# Designing a minibinder against the molybdopterin synthase catalytic subunit

Our target was the bacterial molybdopterin synthase catalytic subunit.

Target sequence: MAALVEKVKKHPDYRKAGMILCHNGVVRETSSDGKTPVAGLVVTVDHEKLRQVIEKHRQMPGIIEVLAEIAENRRLAVGDDIMFLVVAGDVRANVFNAMRSLLDEVKATVTAKKEEPA

Starting binder sequence: NLVKVTIDDPDEGPYDIFVVFKDDGIKNPRNEAEYEPLIREIVNTFGPKLSKKKKEKAVEEGKEFVREYLKNQ

In silico complex, binder last:
Amino acid sequence: MAALVEKVKKHPDYRKAGMILCHNGVVRETSSDGKTPVAGLVVTVDHEKLRQVIEKHRQMPGIIEVLAEIAENRRLAVGDDIMFLVVAGDVRANVFNAMRSLLDEVKATVTAKKEEPA
Amino acid sequence: NLVKVTIDDPDEGPYDIFVVFKDDGIKNPRNEAEYEPLIREIVNTFGPKLSKKKKEKAVEEGKEFVREYLKNQ
Repeated sequence: MAALVEKVKKHPDYRKAGMILCHNGVVRETSSDGKTPVAGLVVTVDHEKLRQVIEKHRQMPGIIEVLAEIAENRRLAVGDDIMFLVVAGDVRANVFNAMRSLLDEVKATVTAKKEEPA
Repeated sequence: NLVKVTIDDPDEGPYDIFVVFKDDGIKNPRNEAEYEPLIREIVNTFGPKLSKKKKEKAVEEGKEFVREYLKNQ
């Protein structure tokens, strides 16, 4: 997380940014349905779609930078970070709009999760 | 200025929202009460499916985070 925020701060247009918003997803103790203890999680990423989604959101009004870091193709334990998404932009409304859209599209088109029961 | 809110989403599981901002209409950045509107907008934007009880819990945790952050500034 801190490294991605520092990368945003080094962006040539960082002076235009009023806000940096970060999303941090973490492996939960129980499965997404709440019924099964989780021992681990593996995430896969469609990198072509990730690239397309990032570039699309970089083009939204007031957006200065969009970054993503996803822990892929390895077992994650409970409490491990799954992903970090970062959006920097000029004002709150533009940043919130972009992050809301980014989250929905990454979940829908970019990532797939496989939970391992404990 | 920094805010953290944890969203305990019933479908996606828990995740953190961190916001770093320069001014966002806050007149006195030492006044924790001025952060509440931003905290509530985070909860409403990123946790729209949360129950009213869970939304208020997330808001209180965000306010606690701000209190601790300001204490250390």

Every structure and binding effect here was predicted by computer, and none was measured in the laboratory.

## Round 1: E41P

We began with E41P, in the binder's first helix, and predicted binding was weaker. The glutamate had formed a salt bridge with target R92 and rested against target F96. Proline lost the bridge, only grazed F96, and may also have strained the helix. A new backbone hydrogen bond from binder P37 to R92 apparently could not compensate, so the starting design remained our reference, the best design so far.

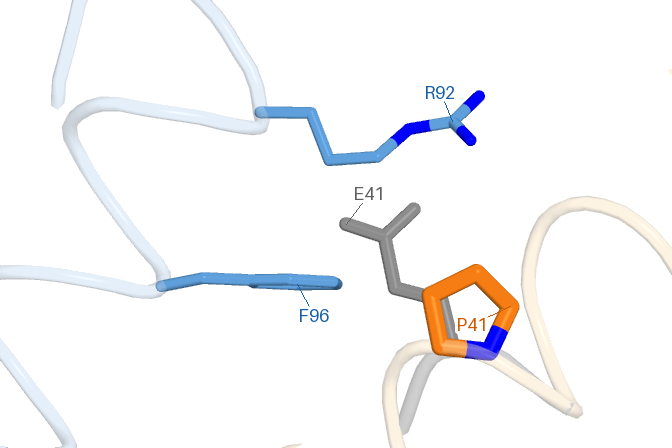
E41P beside target R92 and F96, with the old side chain in gray, the new one in orange and target residues in blue. These views use one predicted model apiece and draw its polar contacts as dashes; some don't hold up in repeat predictions, and the text doesn't count them.

## Round 2: V19F, T45E and F46Q

Next came V19F in the binder's second strand, with T45E and F46Q in its first helix. This design was expected to be a far weaker binder, and was dropped.

Binder F19 added contact with target L21, and binder E45 gained a salt bridge with target R100. But look at binder F46: its ring had nestled among target L21, F96, M99, R100 and L103, whereas glutamine only brushed L21, F96 and M99. Losing that hydrophobic packing was the likeliest cause, though this round did not separate the mutations.

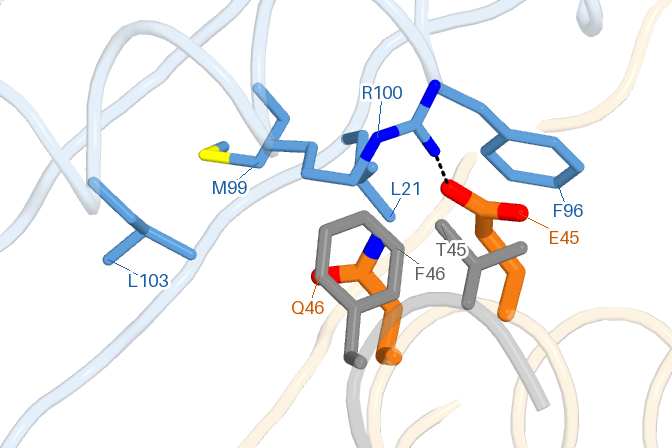
F46Q and T45E, with target L21, F96, M99, R100 and L103.

## Round 3: I42W

With I42W, also in the first helix, predicted binding was far weaker. Isoleucine had sat against target F96, but the tryptophan variant could not be placed reliably, leaving us no new contacts to read. Perhaps the large ring simply had no room. I42 stayed.

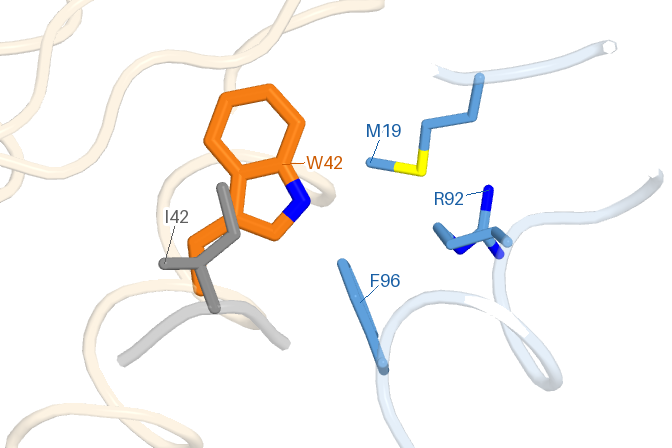
I42W, with target M19, R92 and F96.

## Round 4: F21S

F21S, in the loop after the binder's second strand, was predicted to be harmless. Phenylalanine and serine both just skimmed target G18 and M19, suggesting that the ring contributed little. Binder D24 gained a backbone hydrogen bond to target R92 without evident benefit, and the reference stood.

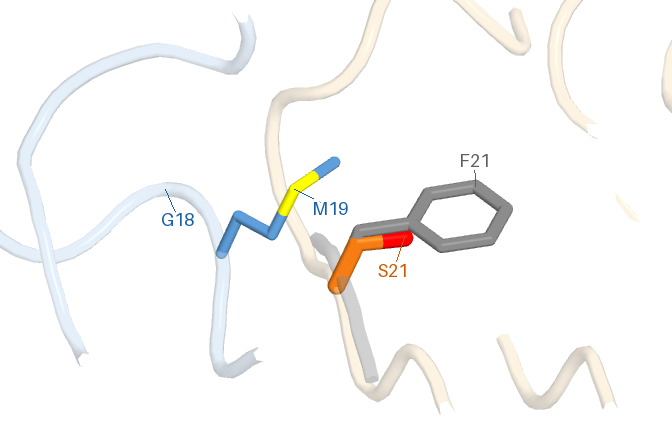
F21S, with target G18 and M19.

## Round 5: D24F

Further along that loop, D24F was predicted to be harmful. Aspartate had formed a salt bridge with target R92, while phenylalanine lay against target G18, M19 and D90 instead. The charge pair was probably worth more than packing on this partly polar surface, and D24 was retained.

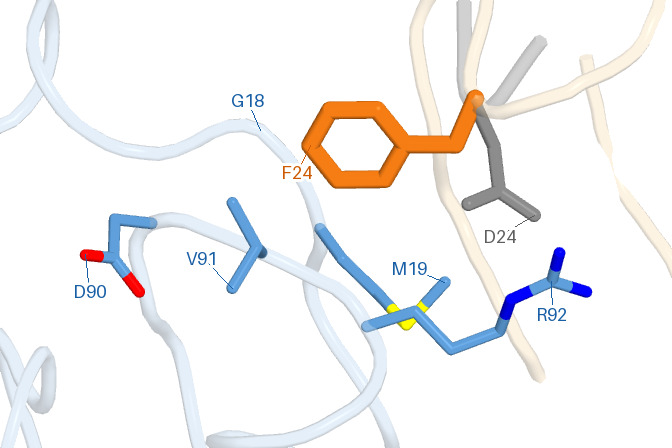
D24F, with target G18, M19, D90, V91 and R92.

## Round 6: L38Q, E41W and I42F

Back in the first helix, L38Q, E41W and I42F together made predicted binding far weaker. All the original side chains had touched target F96, with L38 also leaning on target R92 and E41 pairing with its charge. The variant had no dependable bound arrangement and was discarded. Added bulk, lost charge or a polar replacement for leucine could each have contributed.

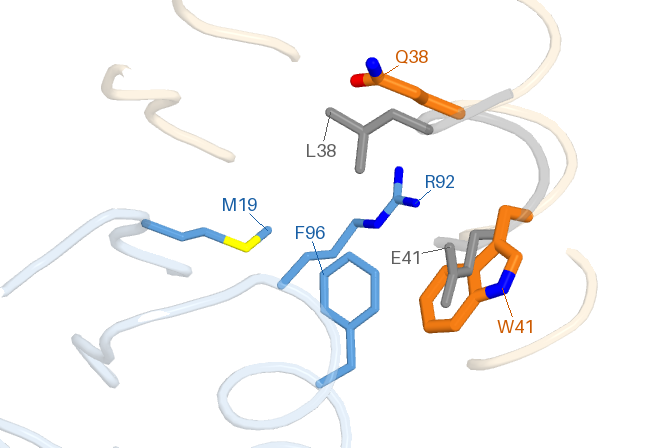
E41W and L38Q, with target M19, R92 and F96.

## Round 7: D16Q

D16Q, in the binder's second strand, left predicted binding essentially unchanged. Both residues made the same backbone hydrogen bond with target N24. Because that bond joined main chain to main chain, it plausibly cared little about this exchange of polar side chains. The mutation was not kept.

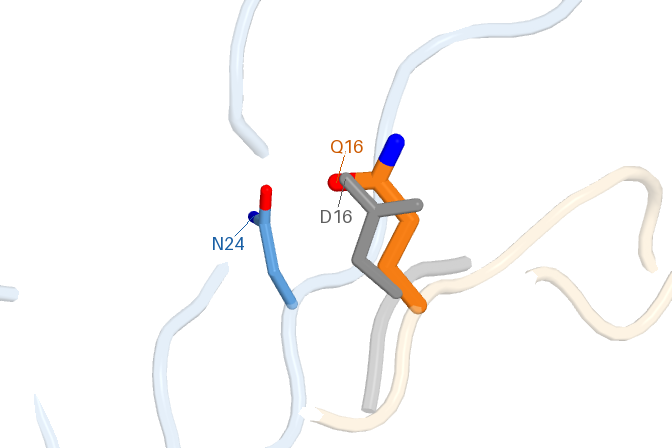
D16Q, with target N24.

## Round 8: F21A

The loop mutation F21A was expected to give a similar binder. Like phenylalanine, alanine made only glancing contact with target G18 and M19, while neighboring binder K22 picked up contact with G18. As with serine, the ring seemed dispensable in this design. The reference did not change.

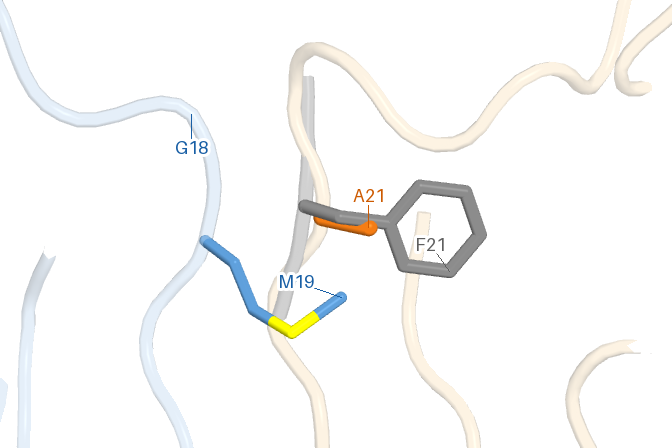
F21A, with target G18 and M19.

## Round 9: D16S, V20M and P37E

This round combined D16S and V20M in the second strand with P37E in the first helix. Predicted binding was stronger, and the design became the reference.

Binder S16 preserved the backbone bond with target N24. Binder M20 kept valine's backbone bond and packing with target I20, but also reached target V5. Binder E37 lightly touched target R92, where proline had made no lasting contact. Methionine's longer hydrophobic reach offered an attractive explanation, but we could not credit any one mutation.

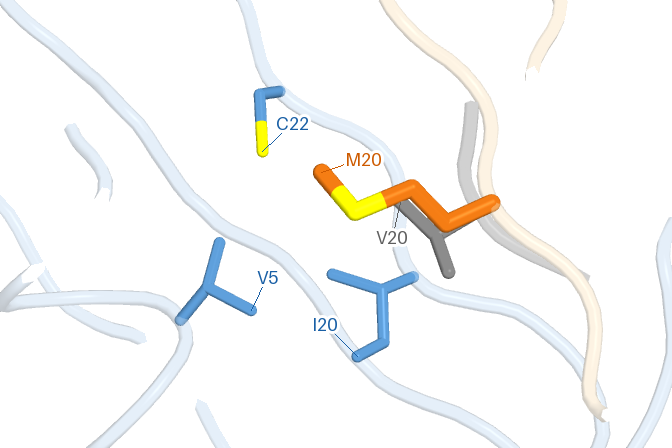
V20M, with target V5, I20 and C22.

## Round 10: P14K

P14K, at the start of the binder's second strand, was predicted to be helpful and was carried forward. Proline had rested on target R28. Lysine kept that contact and added both packing and a backbone hydrogen bond with target V26. Why might that happen? Proline lacks a backbone NH, so replacing it may have let the strand pairing extend.

The surroundings shifted too. Binder D8 gained a salt bridge with target R28, as binder P10 and D11 lost their backbone bonds to it. Binder E12 traded packing against target K107 for a backbone hydrogen bond.

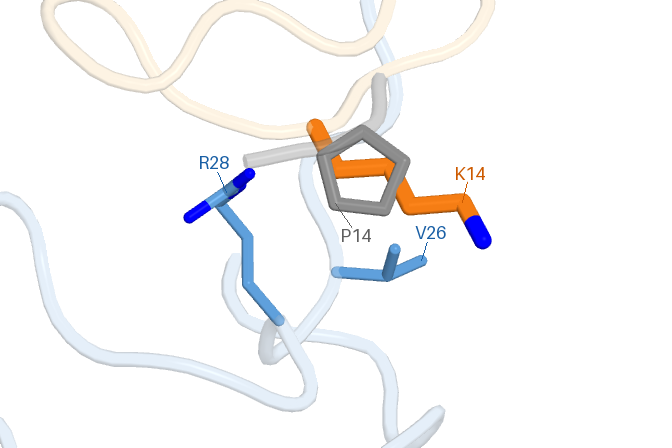
P14K, with target V26 and R28.

## Round 11: G13S, S16V and F21A

Then came S16V in the second strand, with G13S and F21A in its flanking loops. The result was expected to be a weaker binder, so the reference held.

Binder G13 had grazed target R28, whereas serine hydrogen-bonded to target K113. Binder V16 kept the backbone bond with target N24, A21 loosened the packing against target M19, and binder K22 gained a backbone bond with target G18. Meanwhile, binder E12 lost its backbone bond to target K107, and binder K14 and F18 lost contact with target R28 and M1, respectively. These scattered losses may have mattered, but no single mutation could be blamed.

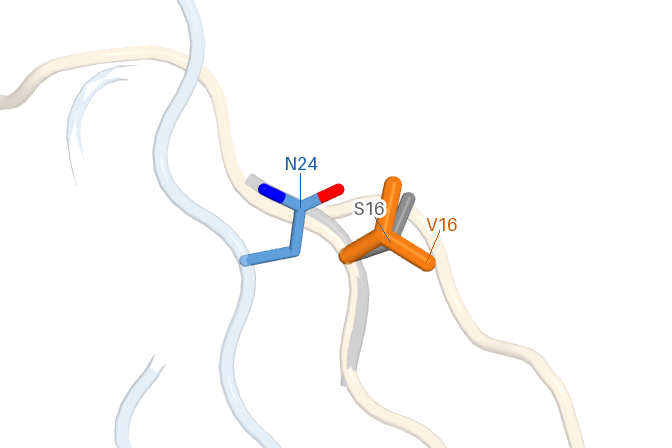
S16V, with target N24.

## Round 12: Y15F

With Y15F, in the second strand, predicted binding was stronger, giving us a new reference. Both rings lay against target H23, and elsewhere binder F46 lost contact with target R100. The site may have suited a ring without a polar hydroxyl, but the contacts did not explain the gain.

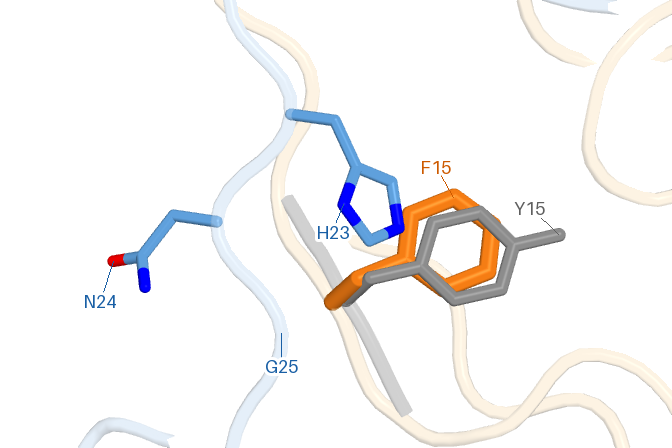
Y15F, with target H23, N24 and G25.

## Round 13: E41Q

E41Q, in the first helix, was predicted to be harmless. Glutamine replaced the salt bridge to target R92 with a hydrogen bond and stayed against target F96. Compare that with proline earlier: the charge appeared optional, provided a helix-friendly side chain still engaged both partners. The reference kept E41.

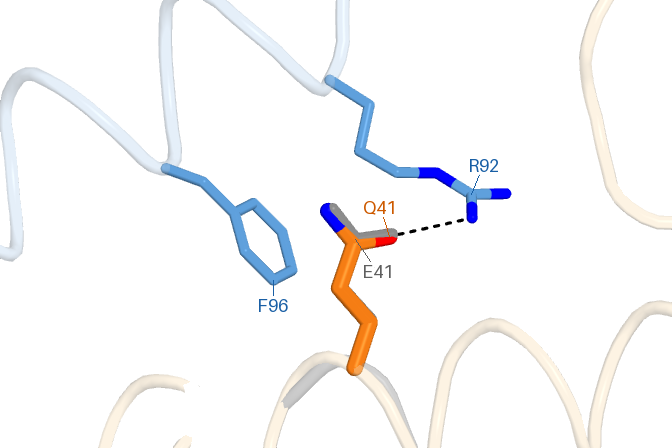
E41Q, with target R92 and F96.

## Round 14: F46E

Further along the helix, F46E was predicted to be very harmful. Phenylalanine had fitted against target L21, F96, M99 and L103, but glutamate scarcely reached target F96, M99 and R100. Binder T45 also lost its packing with R100. A charge was probably a poor match for this greasy patch, which supported our suspicion about F46Q in round 2. F46 stayed.

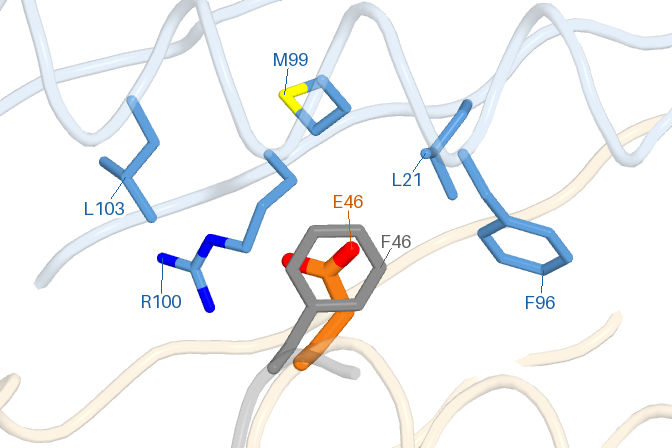
F46E, with target L21, F96, M99, R100 and L103.

## Round 15: E37A

E37A, earlier in the same helix, left predicted binding about the same and was not adopted. Glutamate had only brushed target R92, and alanine made no persistent contact. This suggested that the glutamate side chain had contributed little in round 9, although removing proline might still have mattered.

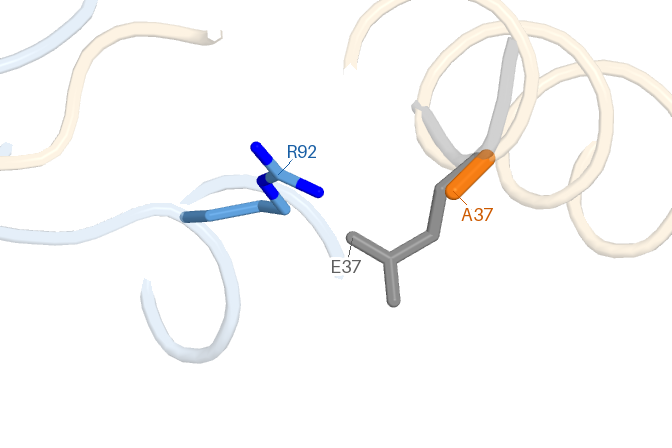
E37A, with target R92.

## Round 16: G13N

G13N, in the loop before the second strand, was expected to give a weaker binder. Glycine had lightly touched target R28, while asparagine hydrogen-bonded to target K113. Next door, binder E12 lost its salt bridge with target R100 and its backbone bond to target K107, though it also escaped the like charge of target D104.

That same backbone bond had vanished in the design containing G13S, so glycine's flexibility may have helped position E12. G13 was retained.

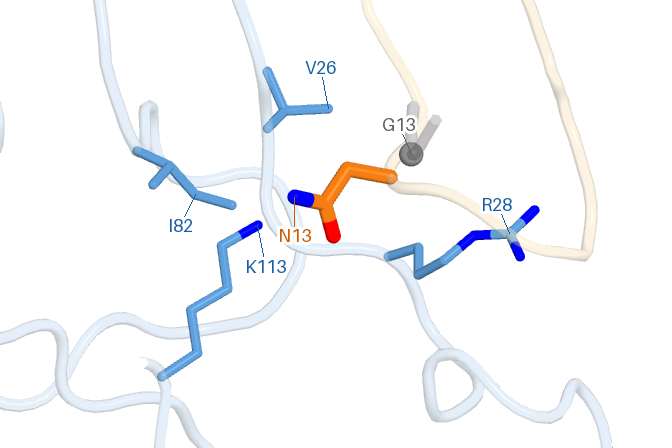
G13N, with target V26, R28, I82 and K113.

## Round 17: V19I

V19I, in the second strand, was predicted to be harmless. Valine had contacted target M19, and the larger isoleucine reached target L21 and F96 as well. The extra contact brought no clear advantage, so the reference kept valine.

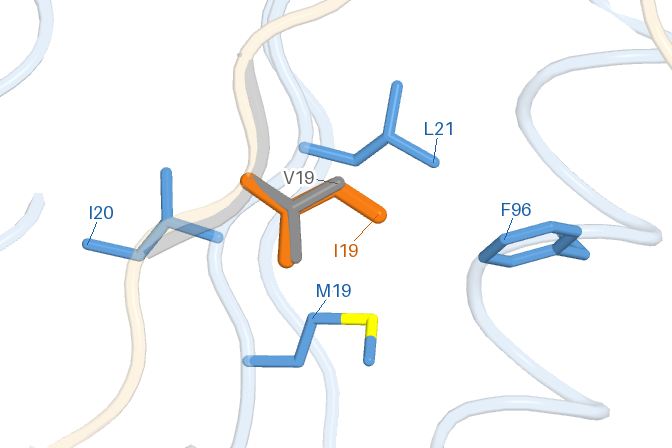
V19I, with target M19, I20, L21 and F96.

## What the predictions favored

The best design was the reference from round 12, carrying P14K, Y15F, D16S, V20M and P37E. It was expected to be a far stronger binder than the start, and its interface was modelled with confidence.

Final binder sequence: NLVKVTIDDPDEGKFSIFVMFKDDGIKNPRNEAEYEELIREIVNTFGPKLSKKKKEKAVEEGKEFVREYLKNQ

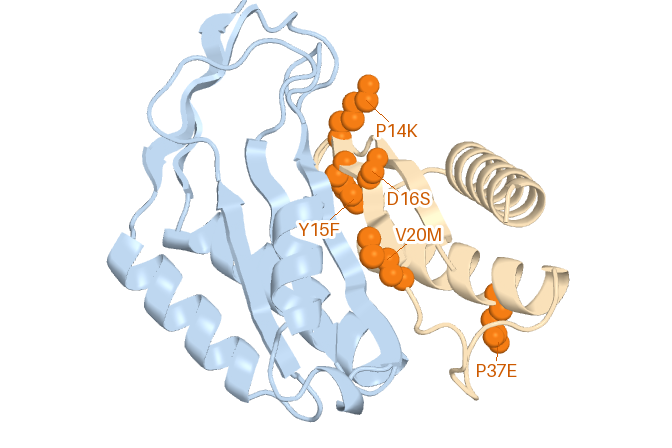
The whole final complex, with the target in pale blue, the binder in pale orange and side chains that differ from the start as orange spheres.

So what did this target want? First, the predictions favored a well-paired strand, with binder positions 14, 16, 18 and 20 making backbone bonds to target V26, N24, C22 and I20. Lysine fared better than proline at 14, and phenylalanine better than tyrosine at 15. Binder I17, F18, V19 and M20 supplied hydrophobic packing, while position 16 accepted several polar side chains.

Second, they favored a helix covering the hydrophobic patch around target F96, using binder L38, I42, T45 and F46. Position 46 appeared to need a large nonpolar side chain, and position 42 a moderately sized one. At 41, either glutamate or glutamine could engage target R92.

Polar contacts framed these surfaces. Binder D8 paired with target R28, binder E12 with target R100 and K107, and binder K22 hydrogen-bonded to the target backbone at Y14, R15 and A17.

Within the binder, the predictions argued against proline at 41, tryptophan at 42, polar or charged residues at 46, phenylalanine at 24 and replacing glycine at 13. They favored extending the strand's contacts while leaving the helix's hydrophobic face intact.